# Reading a minibinder's interface with glutaredoxin-2

Let's begin on the surface our binder covers. The target is mitochondrial glutaredoxin-2, and this patch offers two tyrosines, a proline and a methionine to pack against. Beside them lie exposed backbone groups and a polar rim carrying lysine and arginine.

Here is the target: MGRAEAEIFVKEQIDSNFIVVFSKTYCPYCTMAKKALDDVNATYTVLELENRDDCQDIQDVLMDMTGARTVPRVFINRKFIGGGTDLKMLQENGELKELVKS

And here is our starting design, a 72-residue minibinder: SLLEVMEDWMRKNGVSEESIRIAFQNMAEKAKGESPKAAAHIRIKLFMQFLFNNGFAEAELEEADKVIDRAQ

Predicted complex (target, then binder):
Amino acid sequence: MGRAEAEIFVKEQIDSNFIVVFSKTYCPYCTMAKKALDDVNATYTVLELENRDDCQDIQDVLMDMTGARTVPRVFINRKFIGGGTDLKMLQENGELKELVKS
Amino acid sequence: SLLEVMEDWMRKNGVSEESIRIAFQNMAEKAKGESPKAAAHIRIKLFMQFLFNNGFAEAELEEADKVIDRAQ
């Protein structure tokens, strides 16, 4: 699968899901982001990347869109919110609860 | 090998020899009796958890992940 197809796919996931977490199952920072969302009782979509044939292309698209290819990459209401530490901080300071209402 | 790549990454990134030994001992214990594929997955998960517990950031875990992916 090529880079252009990965870009379309990523944008479709962000557009179609109020909250989407680009993730890898074995990554503790992804667990951290999921816990933050769980703590505010959010419903979110997870895309686990590590076994996908287009994993590297997806991460390259996320690099261009967000400035990093790290996981997690979390989007809420079509806006990039952050990685794992960003979501943890937003949950701890009470801001995440307000973001997931939008 | 996967284990040699993990060990090399840890040394290059300042993980002590004692901590490396402890990490590999835990990996061996948890992977005992598993199929080769399951053992590899367990080792990768424990490796990433170990790096996280030792204060490595998201970017460092991503770099480690890329190196491990090439080794597989």
């Amino acid at each position: 699968m090529g880079r252009a197809e990965a870009e379309i796919f990523v944008k479709e996931q962000i557009d179609s899901n109020f909250i989407v977490v680009f993730s890898k199952t074995y990554c503790p920072y992804c667990t951290m982001a999921k816990k933050a969302l769980d703590d505010v009782n959010a419903t979110y979509t997870v895309l686990e990347l590590e076994n996908r044939d287009d994993c590297q292309d997806i991460q390259d698209v996320l690099m261009d869109m967000t400035g990093a290819r790290t996981v997690p990459r979390v989007f809420i209401n079509r806006k990039f919110i952050g990685g794992g530490t960003d979501l943890k901080m937003l949950q701890e300071n009470g801001e995440l609860k307000e973001l997931v209402k939008s | 090998s996967l284990l040699e790549v993990m060990e090399d990454w840890m040394r290059k990134n300042g993980v002590s020899e004692e901590s490396i030994r402890i990490a590999f001992q835990n990996m061996a214990e948890k992977a005992k009796g598993e199929s080769p594929k399951a053992a590899a997955h367990i080792r990768i998960k424990l490796f990433m958890q170990f790096l996280f517990n030792n204060g490595f950031a998201e970017a460092e875990l991503e770099e480690a992940d890329k190196v491990i992916d090439r080794a597989q």

Every structure I describe is computed, and every binding outcome is inferred from those structures rather than measured.

The binder's third helix lays Ile44, Lys45, Met48, Gln49 and Phe52 across target Tyr26, Pro28, Tyr29 and Met32. A short loop leads into the fourth helix, which adds Leu61 to that packing and presents the acidic Glu58, Glu62 and Asp65. We compare each variant with the running best, initially this starting design.

## E58H

The binder bearing E58H is predicted to underperform the running best by a wide margin. Binder Glu58 has a lot to do: it rests against target Tyr29 and Thr70, forms a salt bridge with Arg73, and hydrogen-bonds to Thr85 and the backbone of Gly84 and Thr85. With histidine, the binder cannot be placed reliably. I infer that a mostly neutral ring is a poor substitute for that carboxylate.

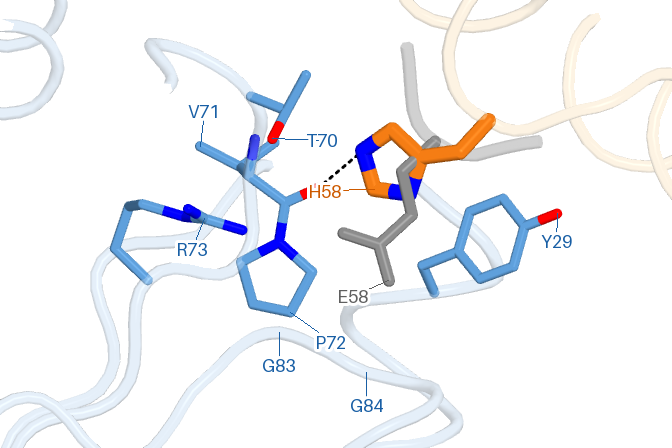
E58H near target Tyr29, Arg73 and Gly84, with the old side chain gray, the new one orange and target residues blue. Dashes in these pictures mark polar contacts in a single prediction; a bond that most other predictions lack is treated as absent in the text.

## E58D

If E58D is tested, we expect it to come out far behind the running best. Aspartate keeps the charge but is one carbon shorter, and the model finds no convincing arrangement for the complex. So reach probably matters in getting the acid to target Gly84 and Thr85.

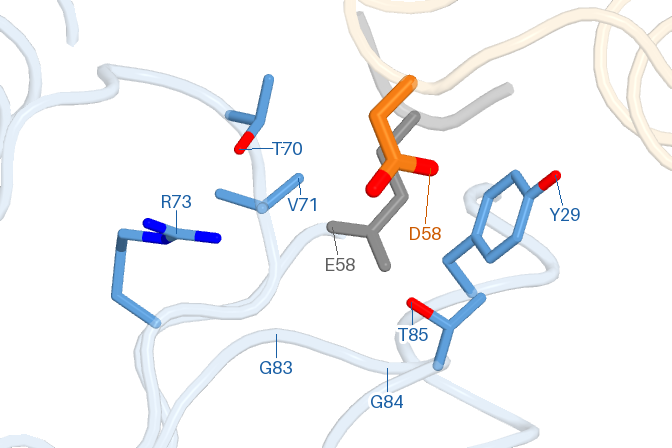
E58D laid onto the earlier design's pose, near target Arg73, Gly84 and Thr85.

## E58Y

The binder with E58Y is predicted to bind much less avidly than the running best. Its position is too uncertain for us to read new contacts. Tyrosine can hydrogen-bond, but its bulky, neutral ring presumably cannot reproduce glutamate's polar network.

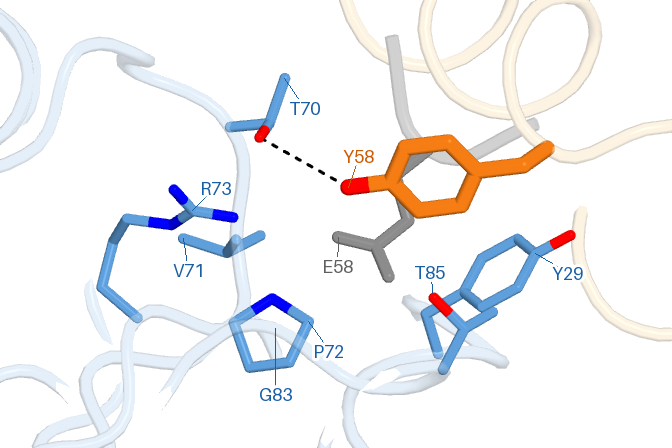
E58Y beside target Tyr29, Thr70, Arg73 and Thr85.

## E62Y

The way I read the prediction, E62Y is a large loss for binding. Binder Glu62 hydrogen-bonds to target Gln59, lies against Arg69 and Thr70, and pairs with the charge of that arginine. The tyrosine variant has no dependable placement. One possibility is that a large ring crowds this target loop.

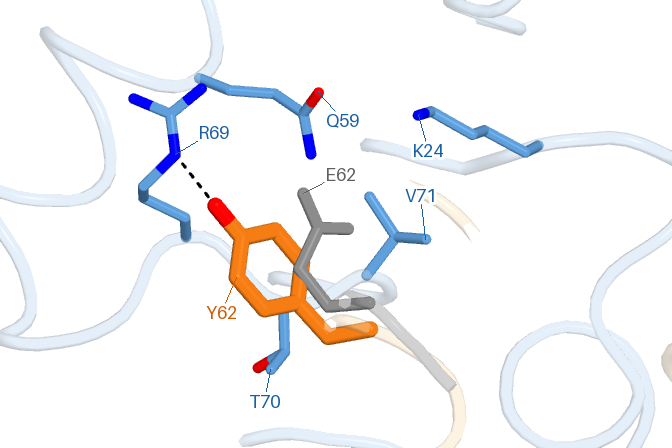
E62Y with target Gln59, Arg69 and Thr70.

## E62L

In the model, the binder bearing E62L badly underperforms the running best. Again, the docking is unresolved. Leucine may put branched, greasy bulk against target Gln59, Arg69 and Thr70, with no polar interaction to compensate for it.

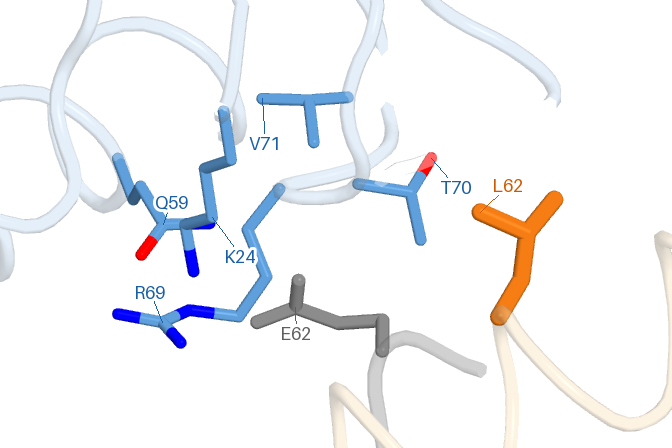
E62L with target Gln59, Arg69 and Thr70.

## H41Q+F52E

Put H41Q+F52E to the test, and it is expected to finish far behind the running best. Binder His41 only grazes target Thr25, whereas Phe52, further along the third helix, covers target Pro28, Tyr29 and Met32. The variant yields no trustworthy complex. I suspect the charge placed on that hydrophobic patch, but we cannot separate the two swaps.

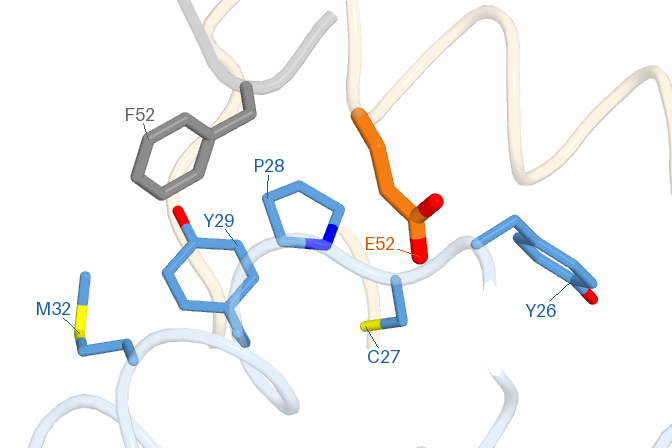
F52E facing target Pro28, Tyr29 and Met32.

## F56P

The binder with F56P should, by this prediction, bind far less avidly than the running best. Phe56 sits in the binder's connecting loop and hydrogen-bonds to target Tyr29 through its backbone. Proline restricts backbone geometry and lacks an amide hydrogen, so it may distort that turn, although the complex is too uncertain to show this.

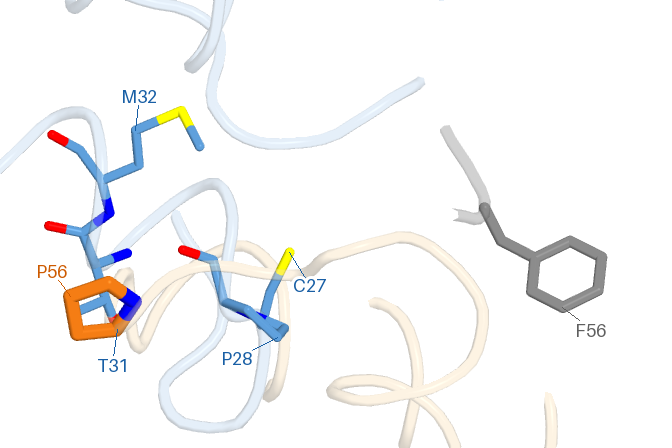
F56P laid onto the earlier design's pose, near target Pro28, Thr31 and Met32.

## F24A+K66D

As I see it, F24A+K66D is a predicted gain for binding. Position 24, in the binder's second helix, has no consistent contact with the target before or after. On the fourth helix, Lys66 holds a positive charge near target Arg69, and Asp66 replaces that pairing with a salt bridge. Turning repulsion into attraction is a plausible explanation, though neither swap is tried alone. We carry both forward.

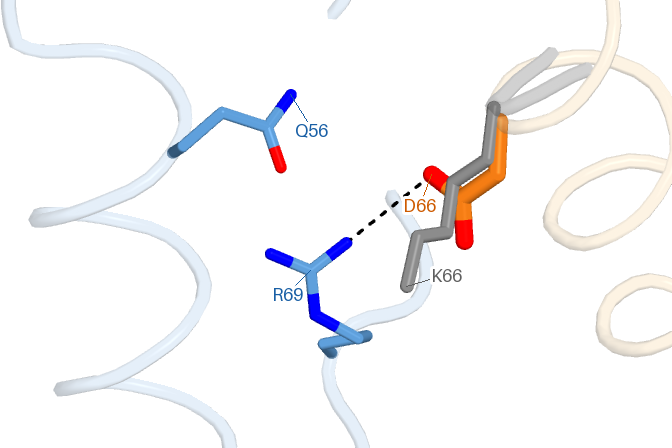
K66D beside target Gln56 and Arg69.

## E58D on the F24A+K66D background

The binder bearing E58D is computed to fall well short of the running best. Glu58 here has all its earlier contacts and also rests on target Gly83. With aspartate, the binding mode is again unclear, suggesting that the new salt bridge cannot make up for the shorter reach.

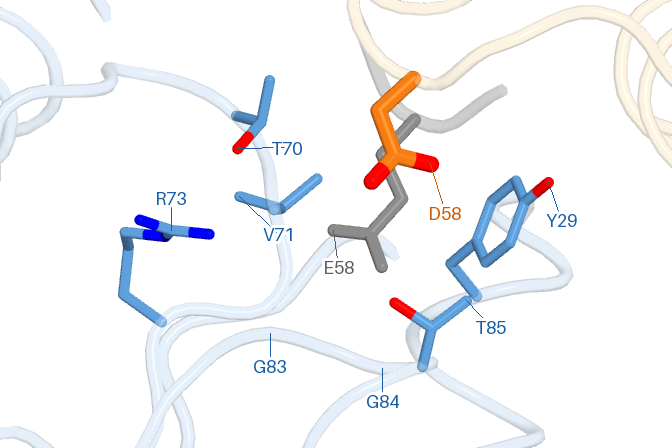
E58D laid onto the earlier design's pose, near target Gly83, Gly84 and Thr85.

## A57S

If A57S is tested, we expect it to come out ahead of the running best. Alanine and serine at this binder loop position both just brush target Tyr29, so the local contacts don't explain the gain. Elsewhere, binder Asp69 acquires a hydrogen bond to target Gln56, perhaps through a small shift of the fourth helix. Ser57 joins the running best.

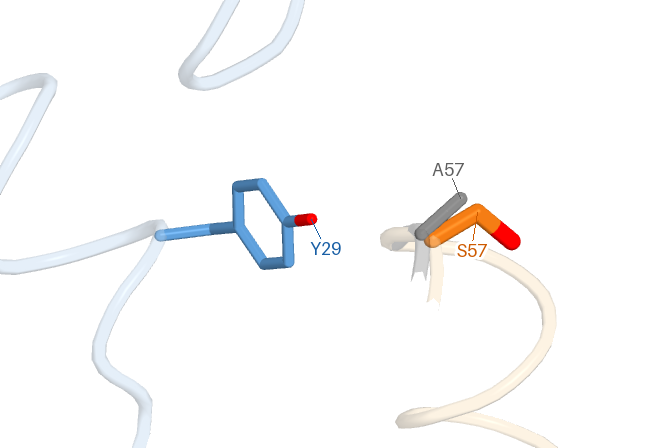
A57S next to target Tyr29.

## H41T+S57I

The binder with H41T+S57I is predicted to hold the target much less avidly than the running best. Binder His41 skims target Thr25, Tyr26 and Glu50, and Ser57 hardly meets Tyr29, yet after the swaps the model cannot settle on a complex. Such light contacts explain little, and either swap could be responsible.

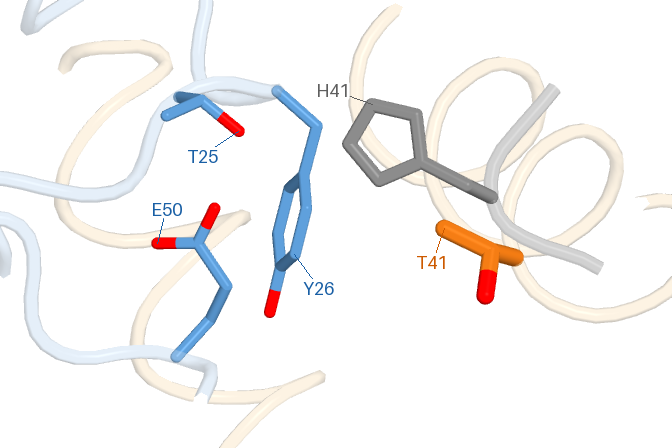
H41T laid onto the earlier design's pose, near target Thr25, Tyr26 and Glu50.

## D65L

To my eye, D65L is a large loss for modelled binding. Binder Asp65 forms a salt bridge with target Lys24, and both leans on and hydrogen-bonds to Tyr26. Leucine keeps only the packing. Binder Glu62 picks up a salt bridge to Lys24, while binder Asp69 loses its bond to target Gln56. Packing alone at position 65 seems insufficient.

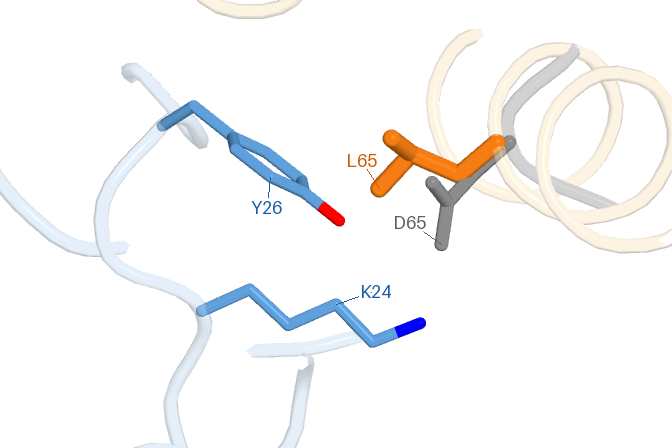
D65L with target Lys24 and Tyr26.

## E62G

The binder bearing E62G is predicted to outperform the running best by a wide margin. Glycine gives up the bonds to target Gln59 and Arg69 and scarcely reaches Thr70. But look at what appears elsewhere: binder His41 settles against target Tyr26, binder Glu58 gains a backbone hydrogen bond to Tyr29, and binder Asp65 presses against Lys24.

My inference is that removing the side chain lets the binder seat more closely. That would also fit the poor showing of tyrosine and leucine here. We carry Gly62 forward.

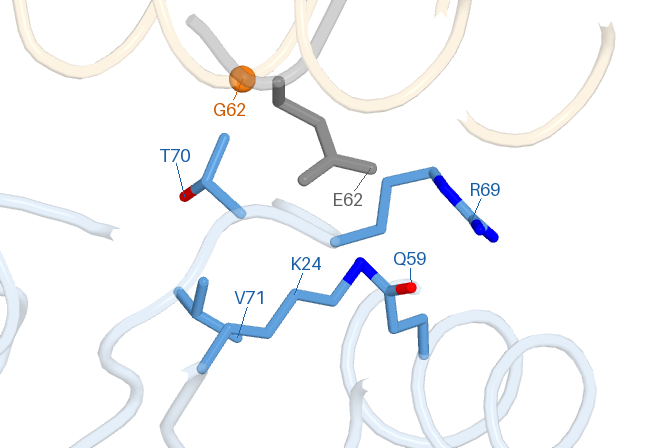
E62G with target Lys24, Gln59, Arg69 and Thr70.

## D65T

If D65T is tested, it is expected to trail far behind the running best. Threonine still lies against target Tyr26, but the hydrogen bond is gone, as are the salt bridge and packing with Lys24. Binder His41 also loses its packing on Tyr26. As with leucine, the missing carboxylate looks like the cause.

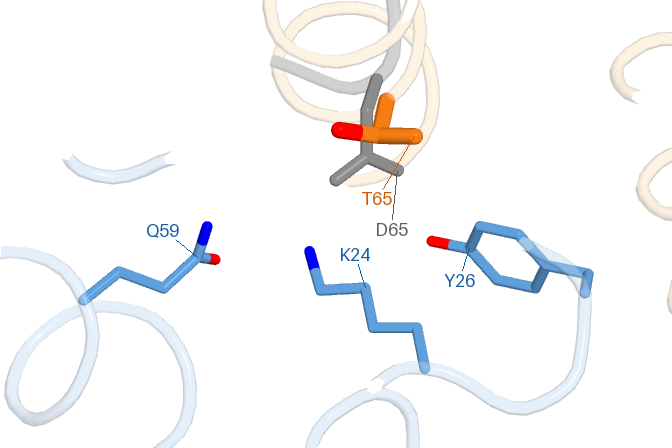
D65T near target Lys24, Tyr26 and Gln59.

## N53D

The binder with N53D is predicted to bind about as avidly as the running best. Neither side chain at this third-helix position makes a lasting contact with the target, which probably explains why the added charge matters so little. We keep Asn53.

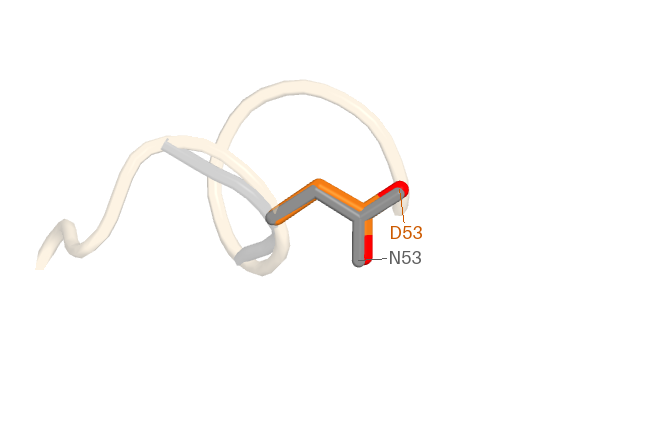
N53D on the binder, with no target residue close enough to be drawn.

## L61V

The way I see it, L61V is a non-event for predicted binding. Binder Leu61 spans target Pro28 and Tyr29. The shorter valine reaches only Tyr29, and binder Met48 also slips off Pro28. A hydrophobic contact with Tyr29 may be enough here. Leu61 stays.

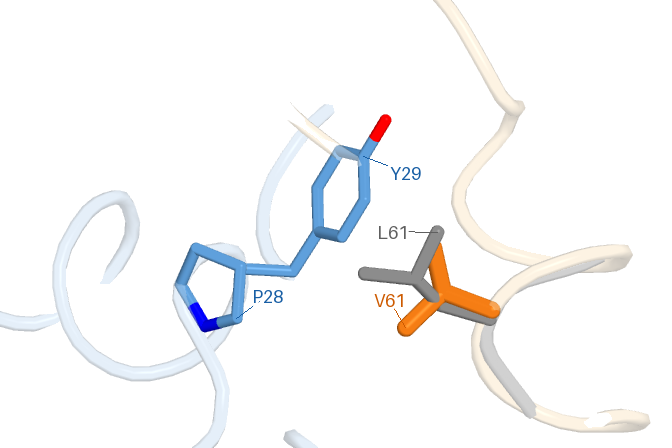
L61V against target Pro28 and Tyr29.

## E58D on the Gly62 background

The binder bearing E58D is predicted to underperform the running best. In this background, binder Glu58 no longer pairs with target Arg73, and we can read the variant's contacts. Aspartate retains the backbone hydrogen bond and packing with target Tyr29, but loses the contact with Gly83 and the hydrogen bonds to Gly84 and Thr85. That supports the idea that it is too short, and we keep glutamate.

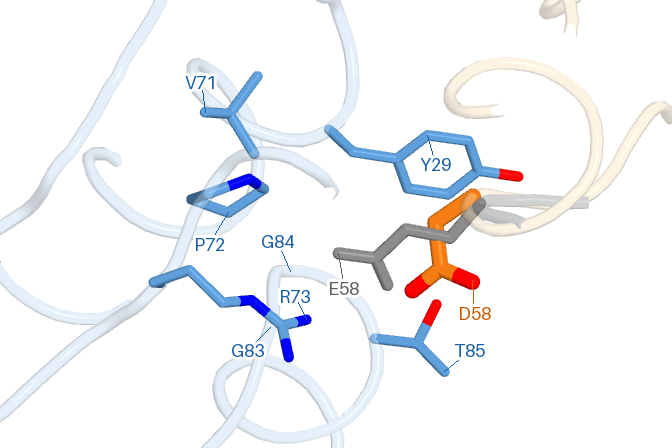
E58D near target Tyr29, Gly83, Gly84 and Thr85.

## What this target wants from a binder

The best design overall carries F24A+A57S+E62G+K66D, and its predicted binding is far better than that of the start, with a confidently modelled interface.

Here is its sequence: SLLEVMEDWMRKNGVSEESIRIAAQNMAEKAKGESPKAAAHIRIKLFMQFLFNNGFSEAELGEADDVIDRAQ

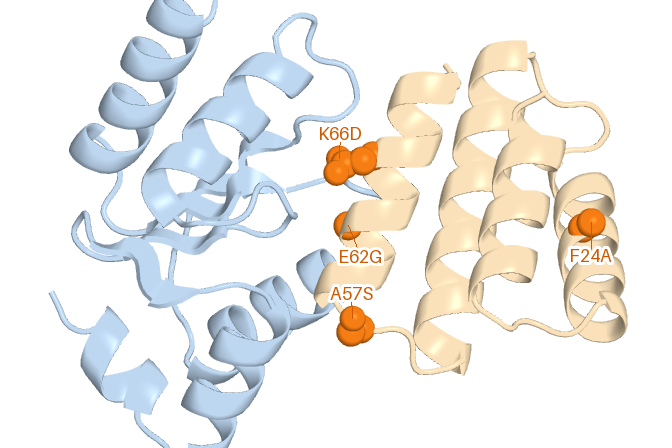
The whole final complex, with the target pale blue, the binder pale orange and side chains that differ from the start as orange spheres.

So what do the predictions favor? They favor precisely placed acids. Binder position 58 wants glutamate, long enough to reach target Gly84 and Thr85, and position 65 wants aspartate to engage Lys24 and Tyr26. Binder Asp66 complements target Arg69, though its benefit is seen only alongside F24A. Binder Asp69 adds a salt bridge to target Lys24 and a hydrogen bond to Gln56.

The favored design also covers the target's Tyr26, Pro28, Tyr29 and Met32, using binder His41, Ile44, Lys45, Met48, Phe52 and Leu61, with valine tolerated at 61. In the binder's loop, it keeps the backbone bond from Phe56 to target Tyr29 and prefers serine to alanine at 57. At 62, glycine fares best of the residues tried, even at the cost of a salt bridge.

The predictions argue against shortening Glu58 or replacing it with a ring, against neutral residues at 65, against bulk at 62 and against proline at 56. Less certainly, since those swaps come in pairs, they disfavor an acid at 52 and a positive charge at 66.